User: An arginine stands out on one helix of this archaeal phage tail assembly protein, among mostly nonpolar neighbors. How does an antibody Fv meet that site?

The target: MSELDILVGKPMTKNIGGVELTLHPLTLEDFDVAVQAASDDDQVRAKGIIALVKRTLEKSYPNEKNLMKKIGLRYMADLVTFCLEVNGLSGETTPLEKGGDQQMKSDSQG

The starting Fv: VH: EVQLVESGGGLIQPGGSLRLSCAASGLTFIPLFHHWVRQAPGKGLEWVSVLFLGVFKLYADSVKGRFTISRNNSKNTLYLQMNSLRAEDTAIYYCARSFSPYRQSWGQGTLVTVSS VL: DIQMTQSPSSVSASVGDRVTITCRASQGIGDYLAWYQQKPGKAPQLLIYAASSLQSGVPPRFSGSGSGTDFTLTITSLQPEDFASYYCQQRDFFLGYTFGGGTKVEIK

Predicted structure:
Amino acid sequence: MSELDILVGKPMTKNIGGVELTLHPLTLEDFDVAVQAASDDDQVRAKGIIALVKRTLEKSYPNEKNLMKKIGLRYMADLVTFCLEVNGLSGETTPLEKGGDQQMKSDSQG
Amino acid sequence: EVQLVESGGGLIQPGGSLRLSCAASGLTFIPLFHHWVRQAPGKGLEWVSVLFLGVFKLYADSVKGRFTISRNNSKNTLYLQMNSLRAEDTAIYYCARSFSPYRQSWGQGTLVTVSS
Amino acid sequence: DIQMTQSPSSVSASVGDRVTITCRASQGIGDYLAWYQQKPGKAPQLLIYAASSLQSGVPPRFSGSGSGTDFTLTITSLQPEDFASYYCQQRDFFLGYTFGGGTKVEIK
Repeated sequence: MSELDILVGKPMTKNIGGVELTLHPLTLEDFDVAVQAASDDDQVRAKGIIALVKRTLEKSYPNEKNLMKKIGLRYMADLVTFCLEVNGLSGETTPLEKGGDQQMKSDSQG
Repeated sequence: EVQLVESGGGLIQPGGSLRLSCAASGLTFIPLFHHWVRQAPGKGLEWVSVLFLGVFKLYADSVKGRFTISRNNSKNTLYLQMNSLRAEDTAIYYCARSFSPYRQSWGQGTLVTVSS
Repeated sequence: DIQMTQSPSSVSASVGDRVTITCRASQGIGDYLAWYQQKPGKAPQLLIYAASSLQSGVPPRFSGSGSGTDFTLTITSLQPEDFASYYCQQRDFFLGYTFGGGTKVEIK
């Protein structure tokens, strides 16, 4: 497994709303949501991105109940952006947080 | 590299309509935010509209009800439909796209002149 | 629309001067504030995002500070290429993306 460790995604940290938020990337188990989030259909893509945010938050904060019911809608744009970055769906090659881990995915350049 | 090219500007009479286009090329990612920003000659920047996730739209108060932002995903083109044009809408119109606060691409602008 | 009050509207300065530009939001915007530089006939260029984070490739003589409603852009030693117009922009999504009125930095 040591050679495959290069393929394991790394968490990222970002300040949102004055809170240091650390998110862990999803995995191949969540490929269904990644396919939805990449759809050419705007409604399908929006639903896929919302589902991706939900799963990313739940994976990153498994002991926090009902996060989607508590987090203010004001932070939606930042959370969408950050969740896509953590999961390599942004096209970004430079991490956002100071000196933090970088997310790496094979063939994510396209 | 991402390049944005606006088109569709020109001279129009007050009350007229015009549609601006912003074609993108060289994409390496799918941008989440699409903006129109304008600048009257010799004046400051004014945000006009944003399209987020392809479905969520916001407008500045000065253009609400008159302007409509939209896009065609297959052509990778952003539009601004401008109706009921006024003299104060005279400006260079920039399109911009962003994924994050620090990753932004801007076009070079297209001039819209509204006068008799 | 949220109001973004930027001052001064212009400043005459010499190379080496310290320049301070302020921006005030009519309601709290957290750190959702960007600063832009614009040269004549060109699109704006991002300098500062998230109130204080320096964009890649921007010289360290530029700095931003503030949160909530009051924000400052500082240029600590003005260089010839810094004579331009500067704009703040709030980026709290549901408030839109309103710009301040701009500050023209001119050579004395």

Expert: Every structure here is a prediction, and every outcome is computed from it rather than measured. H: and L: mark the heavy and light chains, target residues have no prefix, and numbering runs sequentially along each chain.

That arginine, Arg74, forms a salt bridge with L:Asp92. Heavy-chain aromatics and leucines cover the helical face from Met76 to Leu84, while H:Phe29 and H:Phe99 reach the loop from Ser90 to Glu92.

User: What do H:T28V and H:F52M do?

Expert: Predicted binding is reduced. H:Thr28 only grazes Gly91, whereas H:Phe52 lies across Met76, Ala77 and Val80. Flexible methionine may cover that patch less well, but the variant has no reliable pose to check.

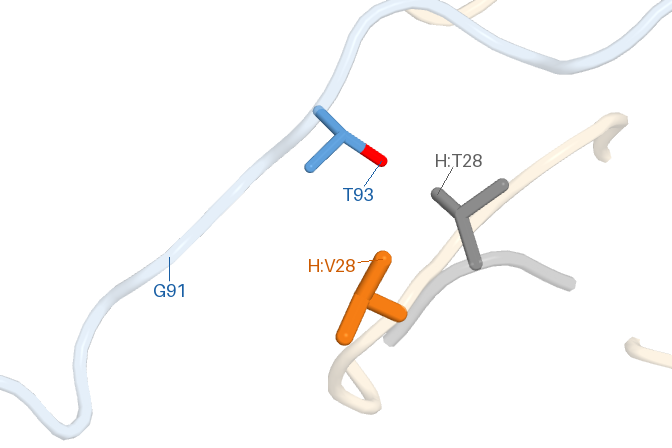
H:T28V beside Gly91 and Thr93, with the old side chain gray, the new one orange and target residues blue. Here and below, any dashes link polar atoms that lie close in one sampled model; the text goes by what most predictions agree on, which may be fewer bonds.

User: And H:F99L with L:D92S?

Expert: The pair is predicted to destabilize the complex. It removes both the ring resting on Thr81, Leu84, Ser90 and Glu92 and the charge that pairs with Arg74. Either loss could matter, and the new contacts cannot be placed with confidence.

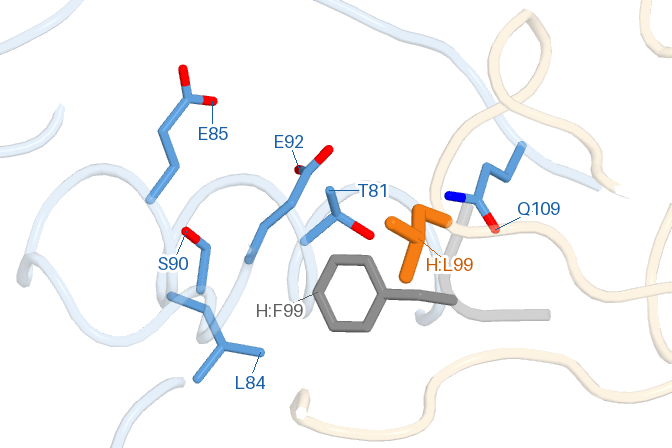
H:F99L with Thr81, Leu84, Ser90 and Glu92.

User: What about H:F29Y and L:F94W?

Expert: Predicted affinity is higher, making this the incumbent, the design that further substitutions build on. Like the phenylalanine, L:Trp94 contacts Arg74 and Met76, but it adds a hydrogen bond to the Leu73 backbone, which its indole NH can supply. H:Tyr29 only skims the loop where phenylalanine sat against Gly91. The pose shifts, and H:Ile30 gains a backbone hydrogen bond with Ser90, so the benefit may have several sources.

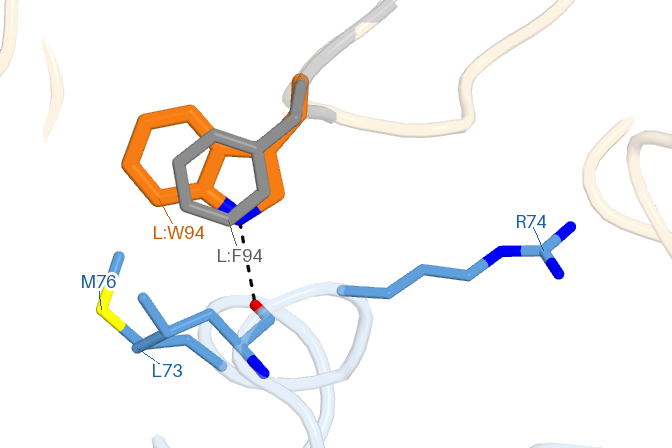
L:F94W with Leu73, Arg74 and Met76.

User: How does H:I30R fare with L:F93L?

Expert: Predicted binding is essentially unchanged, so the incumbent stays. H:Arg30 keeps the Ser90 backbone bond, reaches Leu84 and hydrogen-bonds to the backbones of Ala37 and Leu89. L:Leu93 makes less contact with Ala77 than the ring does. A gain and a loss may be cancelling.

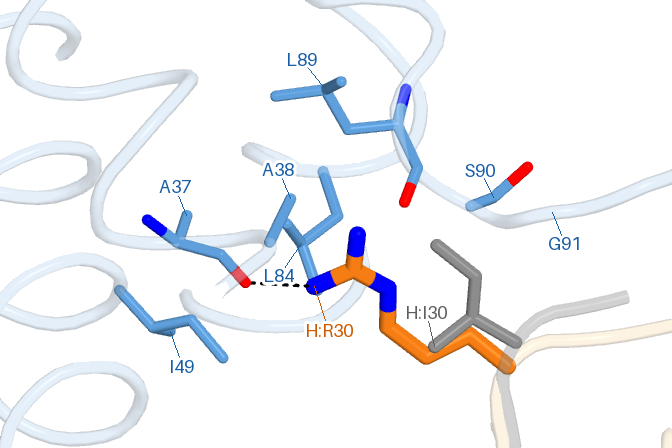
H:I30R with Ala37, Leu84, Leu89 and Ser90.

User: And H:I30V with H:L53Y?

Expert: Predicted affinity is far lower, and no dependable pose emerges. Valine shortens a side chain lying against Ser90 and Gly91, while tyrosine brings a bulky, polar-tipped ring to where leucine meets Ile49. Crowding there is plausible but unconfirmed.

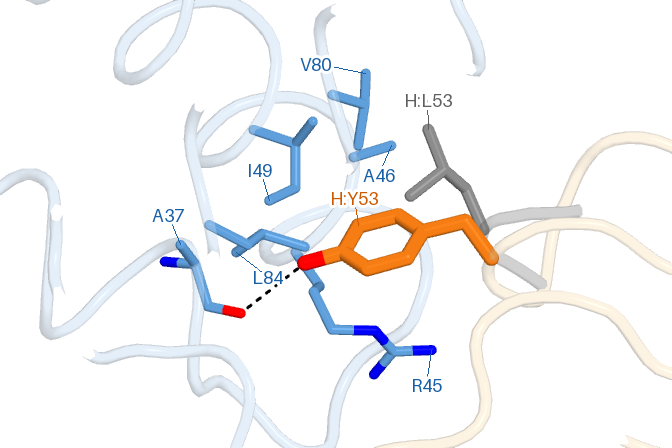
H:L53Y with Ala46, Ile49 and Val80.

User: What happens with H:L32F and H:F52H?

Expert: They are computed to be strongly unfavorable. H:Leu32 sits against Leu84, where a ring may not fit, and histidine makes the cover over Met76, Ala77 and Val80 more polar. With the pose uncertain, both explanations are inferences.

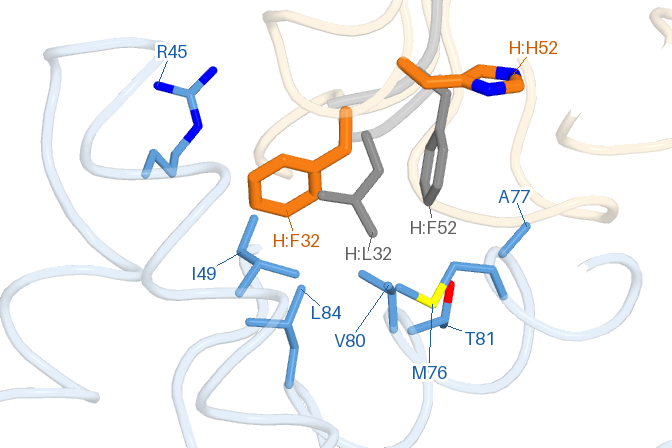
H:L32F and H:F52H with Met76, Ala77, Val80 and Leu84.

User: What about H:G54I and L:G28S?

Expert: Predicted binding is reduced. H:Ile54 presses against Asp42 and Gln43, where glycine only brushes Asp42, and L:Ser28 loses the glycine's backbone hydrogen bond to Arg74. Nonpolar bulk may suit those polar neighbors poorly, or either loop may need glycine's flexibility.

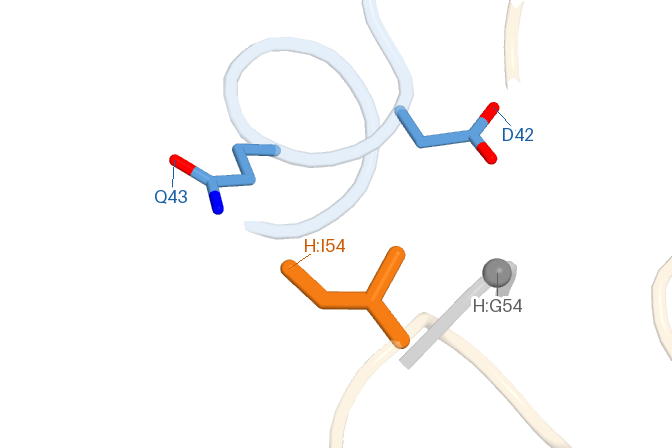
H:G54I beside Asp42 and Gln43.

User: And H:I30R with H:Y102E?

Expert: This pair is predicted to stabilize the complex and becomes the incumbent. H:Arg30 keeps isoleucine's Ser90 backbone bond, and adds contact with Leu84 and a hydrogen bond to the Leu89 backbone. Arginine suits such a spot, with a long aliphatic stem and a tip that donates to carbonyls. H:Glu102 gives up tyrosine's hydrogen bond to Glu85 and finds no steady partner, so the contacts do not explain its role. Since H:I30R with L:F93L brings no gain, arginine alone cannot take the credit.

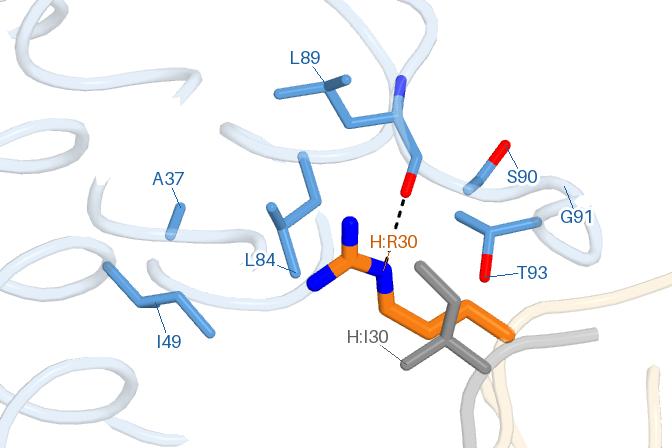
H:I30R with Leu84, Leu89 and Ser90.

User: What do H:L32D and H:R103K do?

Expert: Predicted affinity falls sharply. Aspartate abandons leucine's contact with Leu84, and H:Lys103 lies against Ser106 instead of forming arginine's salt bridge with Glu85. The pose moves, and H:Arg30 loses its bonds to Leu89 and Ser90. A charge beside Leu84 is a likely liability, though the lysine may contribute.

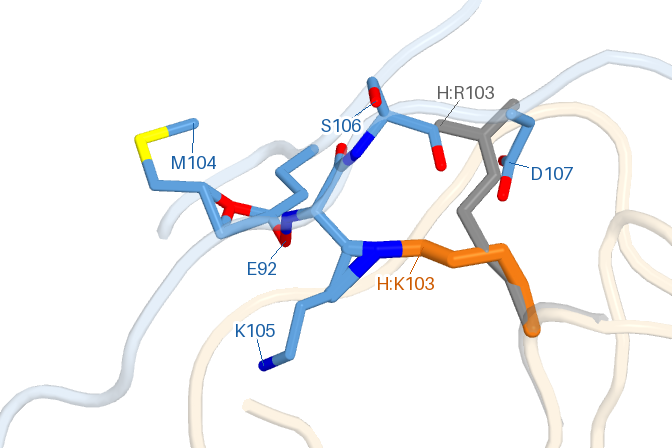
H:R103K near Glu92 and Ser106, with the old binder laid onto the new pose.

User: How about H:L27F and L:D92E?

Expert: Predicted binding stays about level, and neither is kept. The longer L:Glu92 still forms the salt bridge with Arg74, suggesting that either acid serves. H:Phe27 meets Glu92 more fully than leucine does, while L:Phe93 loses contact with Ala77.

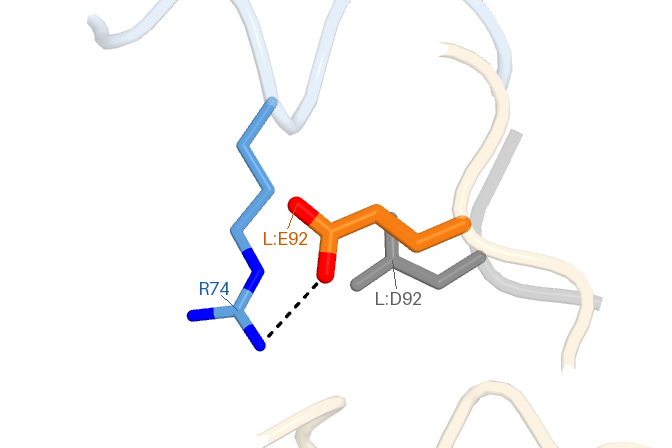
L:D92E beside Arg74.

User: And L:F93L with L:L95N?

Expert: Predicted binding is improved, and both join the incumbent. L:Leu93 rests on Ala77 as phenylalanine does, and neither leucine nor asparagine at L:95 touches the target steadily. A shift in pose brings L:Tyr32 against Arg74. The effect may come through loop shape, but the direct contacts leave it unexplained.

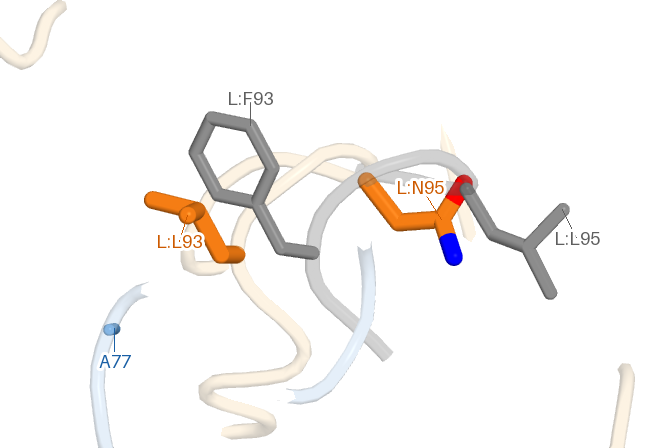
L:F93L and L:L95N, shown with Ala77.

User: What about H:R30H and H:P31N?

Expert: The change is computed to be unfavorable. Histidine only grazes Ala37, Leu89 and Gly91, losing arginine's hydrogen bonds and its contact with Leu84, probably for lack of reach. H:Asn31 loses proline's faint contact with Glu92 and may also loosen the loop.

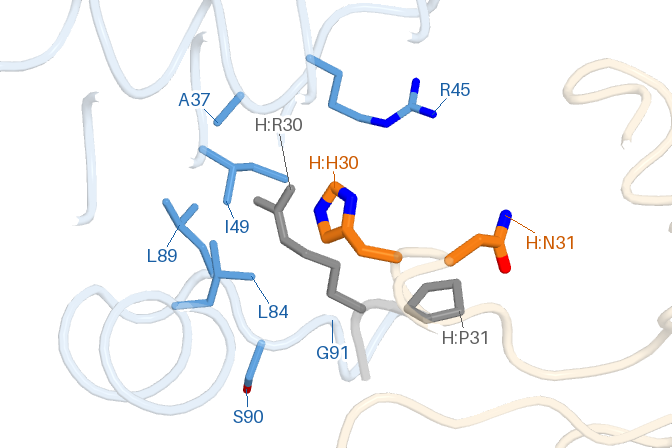
H:R30H and H:P31N with Ala37, Leu84, Leu89 and Ser90.

User: And H:G54L with H:R103I?

Expert: They are predicted to destabilize the complex greatly. H:Leu54 presses on Asp42 and Arg45, which glycine hardly reaches, and H:Ile103 loses arginine's contact with Gln109. The shifted pose gains a salt bridge from H:Arg71 to Asp42, but H:Arg30 parts from Ala37, Leu84 and Leu89, which may cost more.

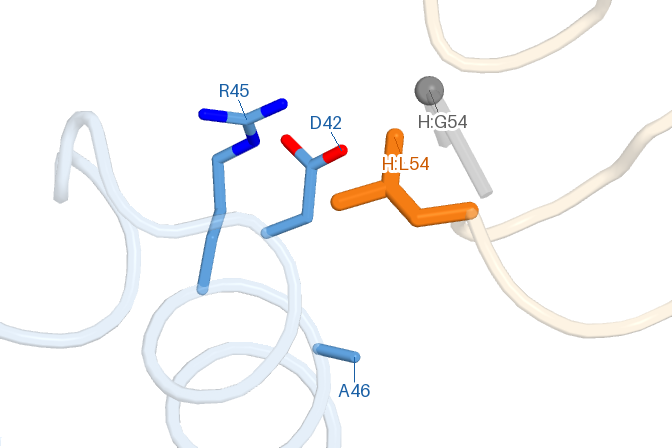
H:G54L with Asp42, Arg45 and Ala46.

User: What do H:T28N and H:Y29F do?

Expert: Predicted affinity is much the same, so the incumbent stands. Old and new residues alike only skim the region around Glu92. This suggests that the tyrosine's hydroxyl is dispensable here.

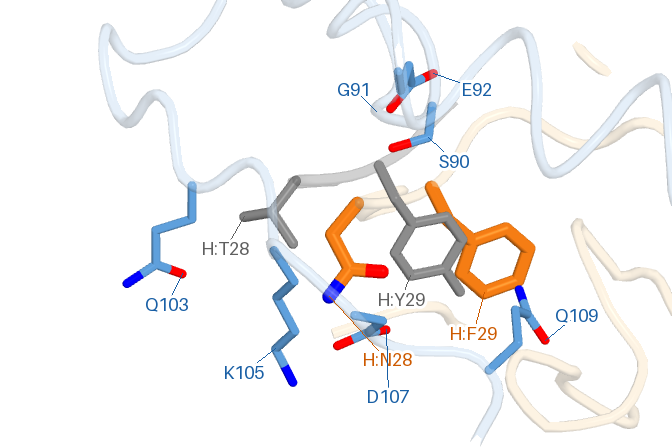
H:T28N and H:Y29F near Ser90, Gly91 and Glu92.

User: And H:Y29F with H:R103Y?

Expert: Predicted binding is greatly reduced. H:Phe29 settles closer to Gly91 than tyrosine does, H:Tyr103 loses the Gln109 contact, and H:Arg30 again parts from Ala37, Leu84 and Leu89. Because H:Y29F is tolerated in the previous round, the loss of H:Arg103 is the likelier cause.

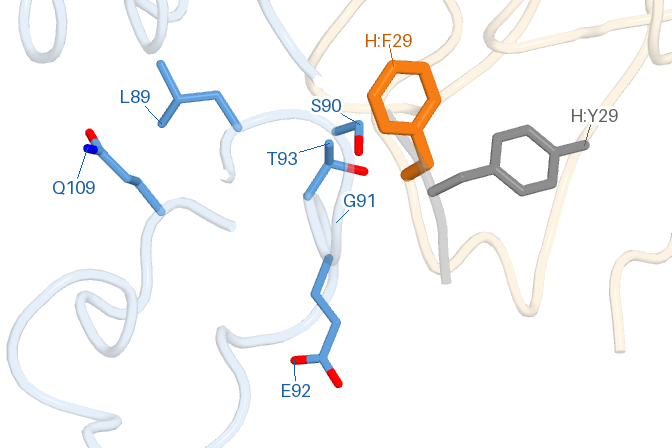
H:Y29F with Ser90, Gly91 and Glu92.

User: Which design is best overall?

Expert: The incumbent carrying H:F29Y, H:I30R, H:Y102E, L:F93L, L:F94W and L:L95N. Its predicted binding is greatly improved over the start, though the modelled interface is only moderately confident.

Its sequence: VH: EVQLVESGGGLIQPGGSLRLSCAASGLTYRPLFHHWVRQAPGKGLEWVSVLFLGVFKLYADSVKGRFTISRNNSKNTLYLQMNSLRAEDTAIYYCARSFSPERQSWGQGTLVTVSS VL: DIQMTQSPSSVSASVGDRVTITCRASQGIGDYLAWYQQKPGKAPQLLIYAASSLQSGVPPRFSGSGSGTDFTLTITSLQPEDFASYYCQQRDLWNGYTFGGGTKVEIK

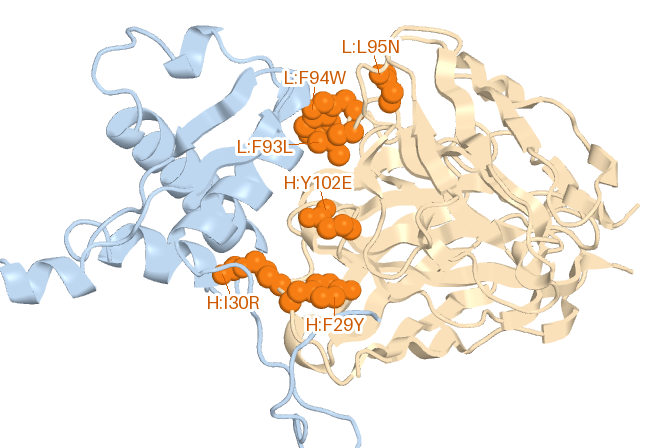
The final complex, with the target pale blue, the binder pale orange and side chains that differ from the start as orange spheres.

User: So what does this target want from a binder?

Expert: The predictions favor nonpolar cover over the helices: aromatics at H:33 and H:52 around Ala77, phenylalanine at H:99 over Thr81 and Leu84, and leucines at H:32 and H:53 against Leu84 and Ile49. Around Arg74, they favor an acid at L:92, glycine at L:28 and tyrosine at L:32, which also hydrogen-bonds to Asp78, with tryptophan at L:94 bonding to the Leu73 backbone.

They also favor a long hydrogen-bond donor at H:30 to reach the Ala37 and Leu89 backbones, and keeping H:Arg103, which may steady the pose even though its partner varies. H:Glu102 and L:Asn95 accompany predicted gains without a clear reason, and H:Glu102 even lies near the like-charged Glu85.

They disfavor bulk at H:54, charge or a ring at H:32, and methionine or histidine at H:52. Every substitution comes paired with another, so these preferences remain inferences about single positions.